# Tracing a minibinder's interface with PqqD

The starting design was a 79-residue minibinder, with two helices separated by loops and a short strand. It sat against PqqD, the pyrroloquinoline quinone biosynthesis peptide chaperone from Rhodospirillales. All structures and binding effects here were computed, and none was tested experimentally.

Target sequence: MRRAVGPAGRAAPRLCRARQHPARRLRARGAAVSAAPEAAPSRPRLAPGSRMRWDEARQSWVVLAPERVILLDETAHEIVRRCDGTATVAEIVADLARSFEADPGEVEGDVLALIDDLTAKRILAP

Starting binder: SEELRELIRLLTDLPELMPDFERFVRRIAAGGEPPPPGPAAPGMIEVRPTPEDMPESRRYMPEDMARLRREILEVIRRQ

Computed backbone of the complex, before any changes:
Amino acid sequence: MRRAVGPAGRAAPRLCRARQHPARRLRARGAAVSAAPEAAPSRPRLAPGSRMRWDEARQSWVVLAPERVILLDETAHEIVRRCDGTATVAEIVADLARSFEADPGEVEGDVLALIDDLTAKRILAP
Amino acid sequence: SEELRELIRLLTDLPELMPDFERFVRRIAAGGEPPPPGPAAPGMIEVRPTPEDMPESRRYMPEDMARLRREILEVIRRQ
Repeated sequence: MRRAVGPAGRAAPRLCRARQHPARRLRARGAAVSAAPEAAPSRPRLAPGSRMRWDEARQSWVVLAPERVILLDETAHEIVRRCDGTATVAEIVADLARSFEADPGEVEGDVLALIDDLTAKRILAP
Repeated sequence: SEELRELIRLLTDLPELMPDFERFVRRIAAGGEPPPPGPAAPGMIEVRPTPEDMPESRRYMPEDMARLRREILEVIRRQ
């Protein structure tokens, strides 16, 4: 999954500037913010026993869990650092979209994929 | 069963993150190797823990793991 997946020219496609949304916006779906975030996790946070730290030897942010070590790139680090139990997923998405001037829809996809993965690994608590 | 419950109490900081307790026990019985790394969402890469990582997890001291391994093997041996 590693080959020139992103479009040319854009370095970090996951939080790149949201330029391609014009066609998607034509659906005018954004109006229905949702039929309510009924099953939304309240405020994700690192589960007990999991921690995030800078690892000098690997020159990377890492998440340490009892039997797992996960390296984070810059985008993943920015998502995980906001998972501190104080913000909902929607708030995390909004903050990231604003901070990186990125399309909220693309940011939401990245955030949900990461949170789903780490929750399945019991590294995040919902 | 009582021994297993004592092991679970001894693992209080582990069980909350290990819905796969059976997999953990089998790993300990097989010599204490960590589980193999698996796939991760984009932007993340799971890697094999090293001994230096264990202190950062706060729950796994070498002595604690050795004791835990011995106790789990003892419970298994009684089966």

Target residues are always labelled as such; all others belong to the binder. Gly43, Ile45 and Val47 paired backbone to backbone with target Asp73, Leu71 and Val69. Met44 lay against a largely hydrophobic patch including target Ile70, Leu72, Leu114 and Leu118, while Glu46 formed a salt bridge with target Arg68. The first helix met target Glu67 and Arg122, and the second reached target Arg53, Arg58 and Leu64.

Each round modified the best design so far, called the parent.

## Round 1: Ile45 to Arg

Once Ile45 became Arg, the predicted interaction with the target was strengthened, and this design became the parent. The strand residue kept its backbone hydrogen bond with target Leu71, which needs no particular side chain. Arginine added no contact, and Tyr60 came off target Pro66, so the contacts leave the gain unexplained.

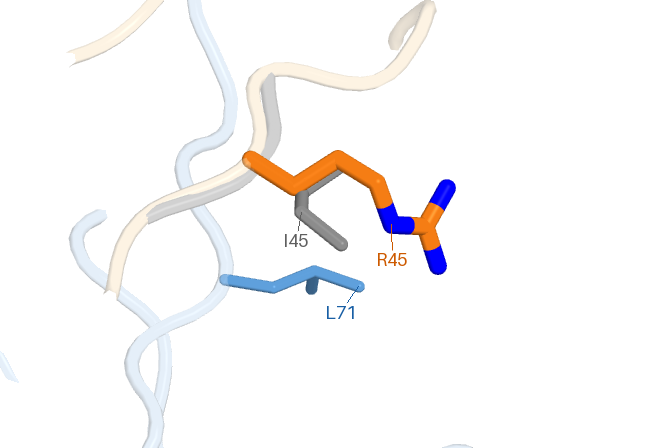
Ile45 to Arg beside target Leu71, with the old side chain gray, the new one orange and target residues blue. These views use one predicted model apiece and draw its polar contacts as dashes; the discussion ignores those that don't recur across predictions.

## Round 2: Met44 to Ile, Ser57 to Asp

The model said that Met44 to Ile with Ser57 to Asp greatly weakened the interface, and the parent stayed. No reliable binding pose emerged. Branched isoleucine may have fitted methionine's hydrophobic patch poorly, or aspartate's charge may have been unwelcome where serine had grazed target Ala65 and Pro66.

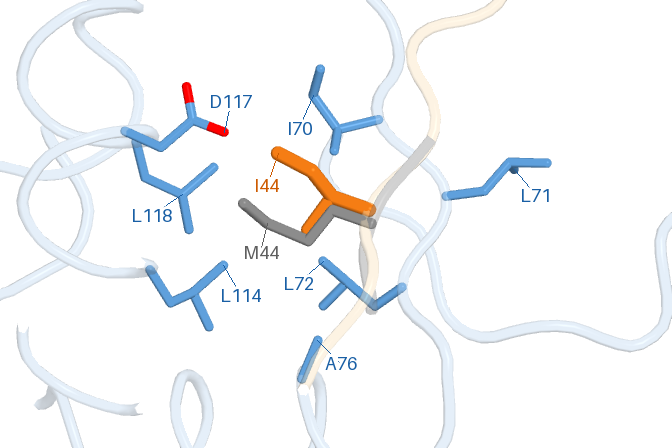
Met44 to Ile among target Ile70, Leu72, Leu114 and Leu118.

## Round 3: Ser57 to Gln

After Ser57 to Gln, predicted affinity was higher, and the substitution was kept. From the second helix, glutamine hydrogen-bonded to the backbone of target Ala65 and Arg68 and rested against target Pro66. Its longer, neutral side chain probably reached backbone groups that serine could not engage well.

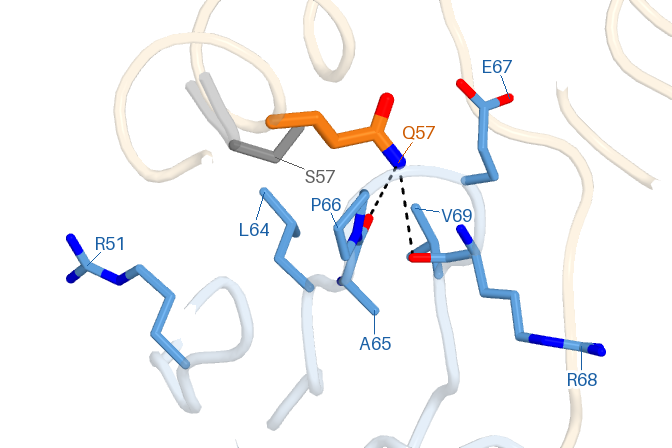
Ser57 to Gln near target Ala65, Pro66 and Arg68.

## Round 4: Gly32 to Glu

Once Gly32 became Glu, the modelled interaction was severely undermined, and the variant was dropped. Neither residue at this loop position touched the target steadily. Elsewhere, Pro19 left target Arg122, while Arg23 lost target Glu67 and approached the like charge of target Arg122. Any effect was apparently indirect.

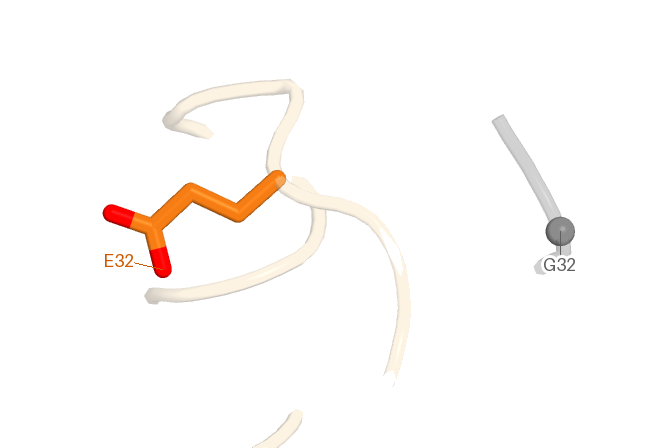
Gly32 to Glu, with the old binder overlaid on the new pose and no target residue close enough to draw.

## Round 5: Glu46 to Tyr

According to the model, Glu46 to Tyr weakened the interface sharply, so glutamate stayed. It had lain against target Ile70 and formed a salt bridge with target Arg68, whereas the variant could not be placed reliably. Losing the charge, adding a bulky ring, or both may have disrupted the strand's fit.

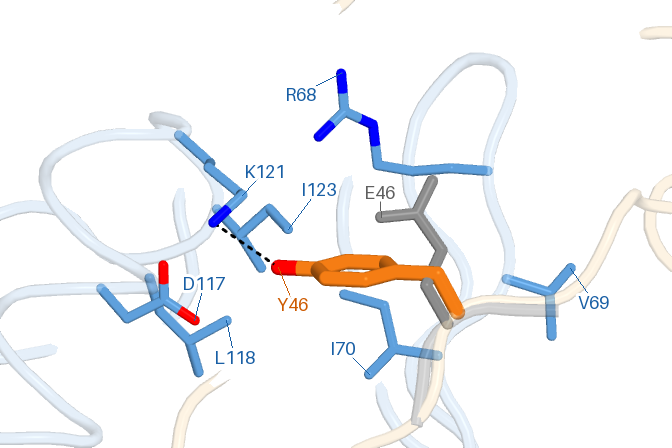
Glu46 to Tyr near target Arg68, Ile70 and Lys121.

## Round 6: Glu56 to Asn

After Glu56 to Asn, expected affinity was lower, and the parent stood. Glutamate had formed salt bridges from the second helix to target Arg51 and Arg53 and leaned on target Leu64. Asparagine held no steady contact, probably being too short and lacking the charge. Neighbouring Gln57 also lost its hydrogen bonds to the target backbone.

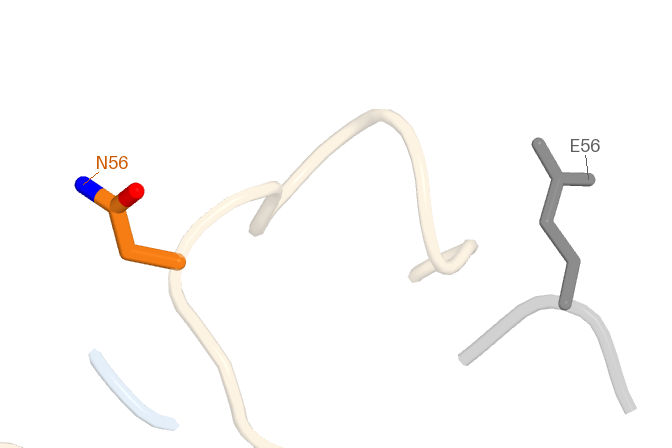
Glu56 to Asn, with the old binder overlaid on the new pose and no target residue within drawing range.

## Round 7: Asp20 to Tyr, Asp53 to Trp

Once Asp20 became Tyr and Asp53 became Trp, the predicted interaction was much weaker, and both were discarded. No dependable pose remained. Asp20 had only brushed the target, but Asp53 had paired with target Arg58 despite lying near acidic target Asp55. Losing that salt bridge may have mattered, although neither substitution was tested alone.

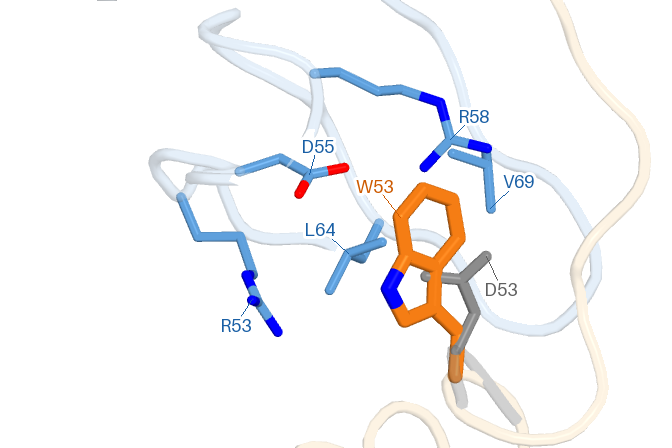
Asp53 to Trp near target Asp55, Arg58 and Val69.

## Round 8: Pro19 to Asp, Pro49 to Trp, Glu56 to Met, Gln57 to Leu

The model judged that Pro19 to Asp, Pro49 to Trp, Glu56 to Met and Gln57 to Leu together greatly weakened the interface, and none was kept. The binder shifted. Trp49 still touched target Val69, but position 19 lost target Arg122. Met56 retained packing without salt bridges, and Leu57 could not supply glutamine's hydrogen bonds, suggesting that hydrophobic side chains were poor substitutes here.

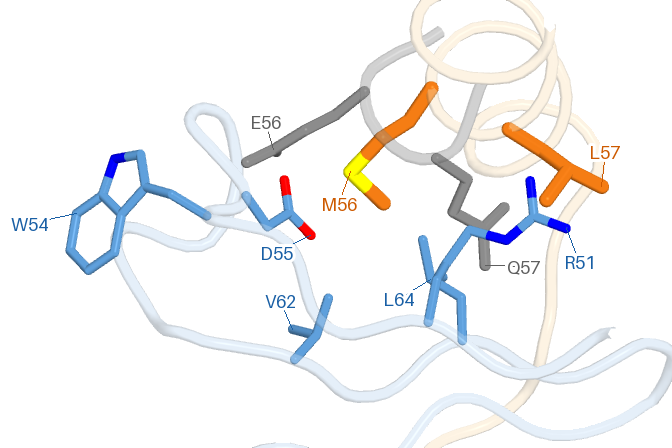
Gln57 to Leu and Glu56 to Met near target Arg51, Asp55 and Leu64, with the old binder overlaid on the new pose.

## Round 9: Phe24 to His, Gly43 to Leu, Glu56 to Ile, Gln57 to Leu

After Phe24 to His, Gly43 to Leu, Glu56 to Ile and Gln57 to Leu, computed affinity was far lower, leaving the parent in place. The pose was uncertain. Phe24 had rested on target Glu67, and the polar groups at 56 and 57 were again removed. Leucine might also have crowded the spot where Gly43 met target Asp73.

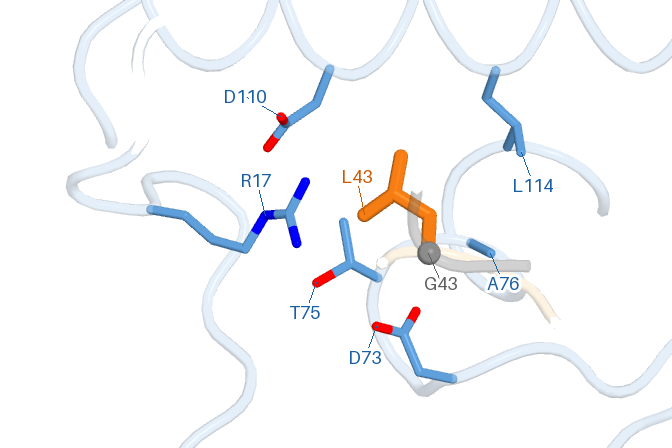
Gly43 to Leu near target Asp73, Thr75 and Ala76.

## Round 10: Met44 to Gln

Once Met44 became Gln, the modelled interaction was badly undermined, and the substitution was rejected. No trustworthy pose was found. Glutamine is about as long as methionine, so the likely cost was placing a polar amide among target Ile70, Leu72, Leu114 and Leu118, whose side chains cannot hydrogen-bond to it.

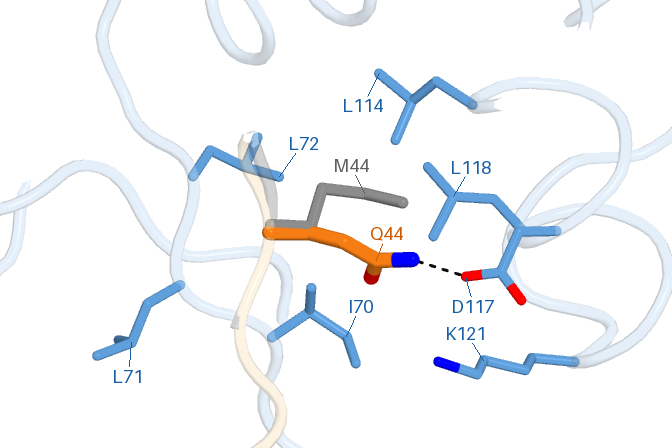
Met44 to Gln among target Ile70, Leu72, Leu114 and Leu118.

## Round 11: Arg23 to Glu, Val47 to Ile

The model said that Arg23 to Glu with Val47 to Ile left the interface far weaker, and neither was retained. Ile47 preserved the strand pairing and also touched target Arg58. Position 23, however, lost target Glu67 and Arg68, and the binder shifted. Repulsion between Glu23 and target Glu67 is one possible cause.

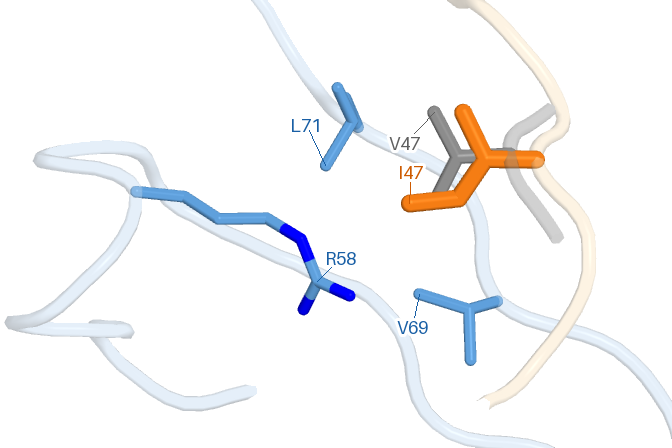
Val47 to Ile beside target Arg58, Val69 and Leu71.

## Round 12: Asp20 to Glu, Ala41 to Glu, Gly43 to Ala, Tyr60 to Asn

After Asp20 to Glu, Ala41 to Glu, Gly43 to Ala and Tyr60 to Asn, predicted affinity fell steeply, and the parent remained. Without a credible pose, only the old contacts offer clues. Ala41 had sat against target Asp117, an awkward neighbour for another acid. Gly43 had paired with the target backbone, and Tyr60 had hydrogen-bonded to target Arg51, perhaps beyond asparagine's reach.

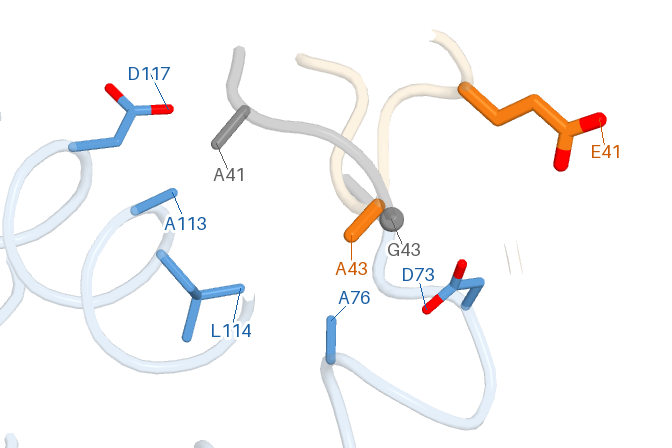
Gly43 to Ala and Ala41 to Glu near target Asp73, Ala113 and Asp117.

## Round 13: Gly38 to Glu, Pro62 to Glu

Once Gly38 and Pro62 both became Glu, the predicted interaction was strengthened, giving a new parent. Loop position 38, previously without a steady partner, formed a salt bridge with target Arg68, and Glu46 gained one with target Lys121. Position 62 gave up its packing against target Pro48 and Gly49. Better charge pairing plausibly helped, but the gain belongs to the pair.

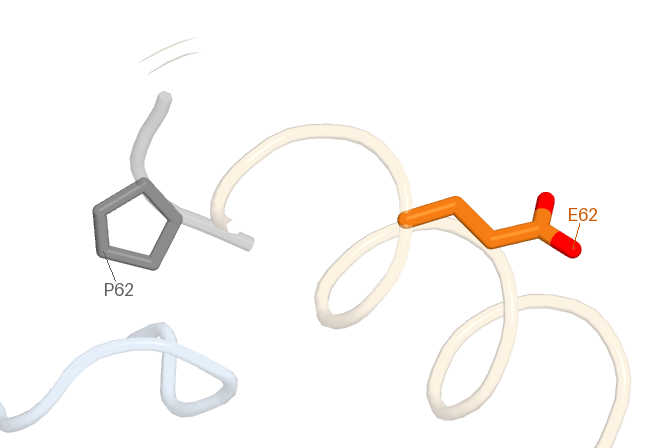
Pro62 to Glu, with the old binder overlaid on the new pose and no target residue near enough to show.

## Round 14: Gln57 to Glu, Tyr60 to Ile

In the model, Gln57 to Glu with Tyr60 to Ile greatly weakened the interface, and both were dropped. Position 57 traded its hydrogen bonds to the target backbone for a salt bridge with target Arg51; charged glutamate cannot donate such bonds. Position 60 lost target Arg51 and Leu64, the binder moved, and Glu56 parted from target Arg53. The new salt bridge apparently could not compensate.

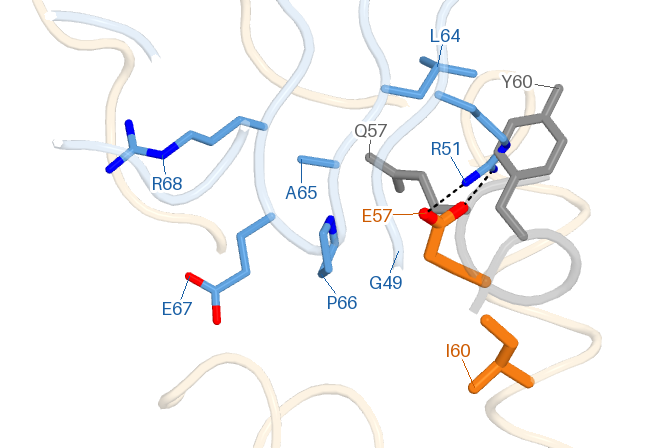
Gln57 to Glu and Tyr60 to Ile near target Arg51, Leu64 and Ala65.

## Round 15: Tyr60 to Trp

After Tyr60 to Trp, expected affinity was much lower, so tyrosine stayed. Tryptophan kept the contacts with target Arg51 and Leu64 and added target Arg53. However, Asp53 and Glu56 lost packing, and Gln57 lost its hydrogen bond to target Arg68. The larger ring may have displaced its neighbours along the helix.

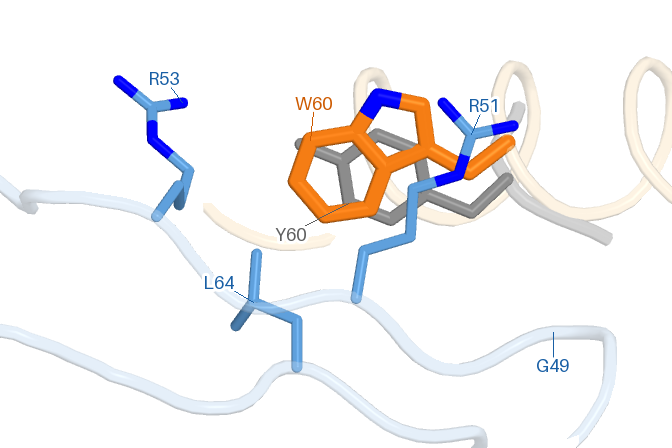
Tyr60 to Trp beside target Arg51, Arg53 and Leu64.

## Round 16: Ala40 to Gln, Pro42 to Tyr

Once Ala40 became Gln and Pro42 became Tyr, the computed interaction was undermined, and the parent was retained. Position 40 lost its faint contacts, and Tyr42 merely grazed the target. Pro39 lost its backbone hydrogen bond to target Lys121, and Ala41 left target Ala113, suggesting that the altered loop sat less snugly.

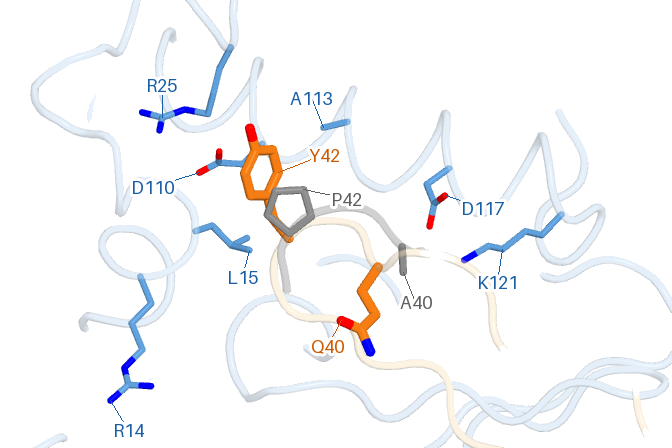
Pro42 to Tyr and Ala40 to Gln near target Asp110, Ala113, Asp117 and Lys121.

## Round 17: Glu16 to Arg, Met44 to Ala

The model said that Glu16 to Arg with Met44 to Ala strengthened the interface, and both were carried forward. Position 16, previously unengaged, now met target Arg122 through packing and a backbone hydrogen bond, despite their like charges. Along the same helix, Arg9 reached target Arg45, Leu17 met target Gly49, and Arg27 paired with target Glu67.

Ala44 only skimmed the patch that methionine had covered, so a large side chain was dispensable in this combination. A small nonpolar residue may be easier to accommodate there than a polar or branched one, though alanine's own effect was not isolated.

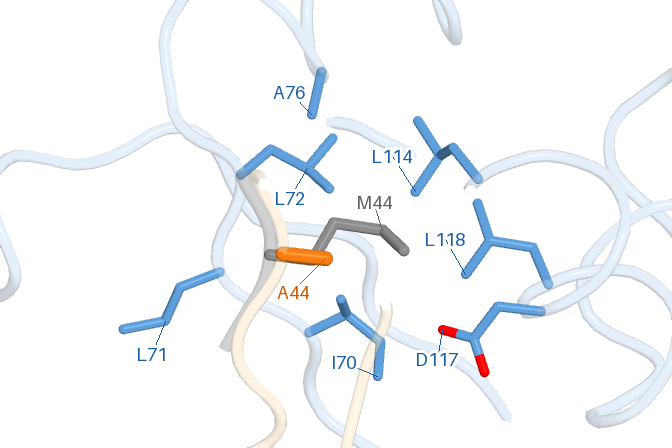
Met44 to Ala among target Ile70, Leu72, Leu114 and Leu118.

## Round 18: Asp20 to Trp

After Asp20 to Trp, predicted affinity was lower, and aspartate stayed. In this parent, Asp20 had touched target Pro66 and formed a salt bridge with target Arg122. Tryptophan lay against the same residues without the charge pairing, and Arg16 lost its packing against target Arg122. The acid probably helped those arginines sit close together.

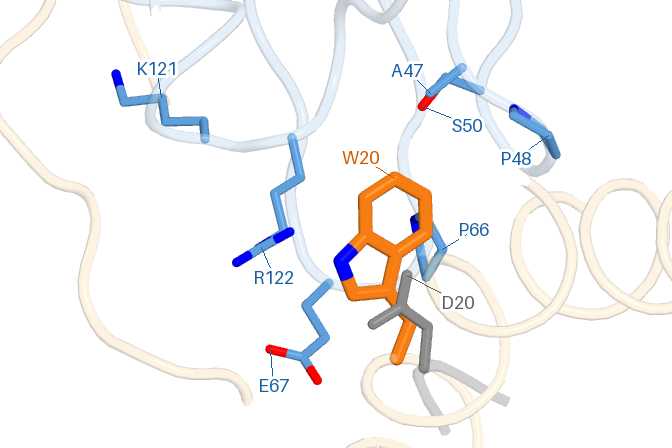
Asp20 to Trp near target Pro66 and Arg122.

## Round 19: Leu4 to Glu, Pro15 to Arg, Gly32 to Glu, Leu73 to Ala

Once Leu4 to Glu, Pro15 to Arg, Gly32 to Glu and Leu73 to Ala were made, the predicted interaction was strengthened, and all were kept. None of these positions touched the target steadily before or after, so contacts do not explain the result. Removing a proline may have steadied the first helix. Gly32 to Glu had done badly alone in an earlier parent, a reminder that one result need not carry over to another sequence.

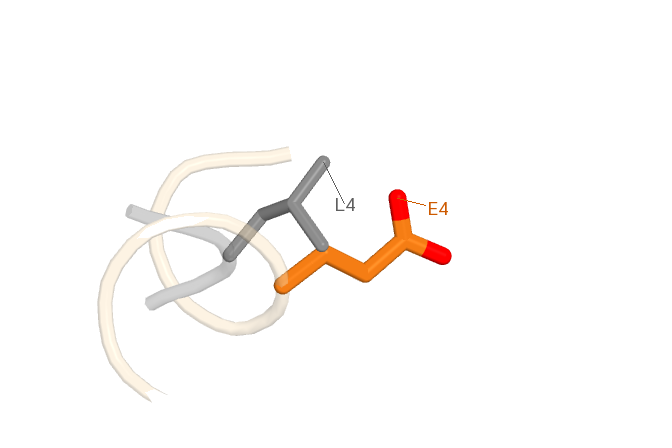
Leu4 to Glu, with the old binder overlaid on the new pose and no target residue close enough to draw.

## What the predictions favor

Round 19 gave the best design overall, predicted to bind far better than the start.

Final binder: SEEERELIRLLTDLRRLMPDFERFVRRIAAGEEPPPPEPAAPGAREVRPTPEDMPEQRRYMEEDMARLRREIAEVIRRQ

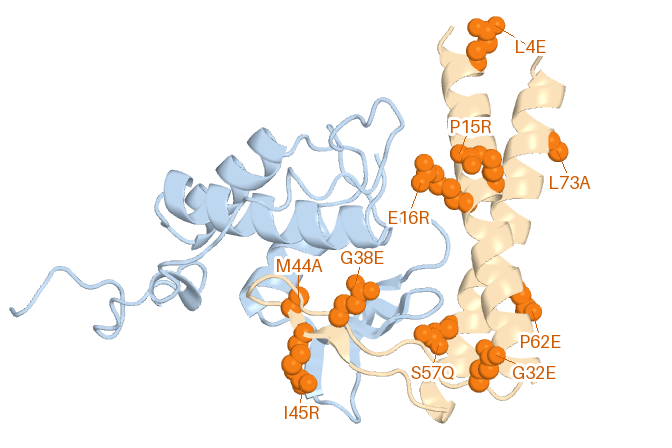
The final complex, with the target pale blue, the binder pale orange and side chains that differ from the start as orange spheres.

The predictions favor a central segment whose backbone, at positions 43, 45 and 47, pairs with target Asp73, Leu71 and Val69. Small residues at 41 and 43 remain the safer choice, although they were replaced only in combinations. Position 44 accommodated methionine or alanine against the hydrophobic patch.

Around that segment, they favor acids facing the target's basic residues: Glu38 and Glu46 at target Arg68, Asp53 at target Arg58, Glu56 at target Arg53, and Asp20 at target Arg122. Single substitutions support this best at 20, 46 and 56. The final model also paired Asp13 with target Arg45 and Glu63 and Asp64 with target Arg51, while acidic target Glu67 took Arg23 and Arg27. Position 57 did best with glutamine, a long, neutral hydrogen-bond donor, and position 60 with tyrosine.

The predictions argue against a polar amide at 44, tryptophan at 60, and trading the interface's salt bridges or hydrogen bonds for hydrophobic bulk.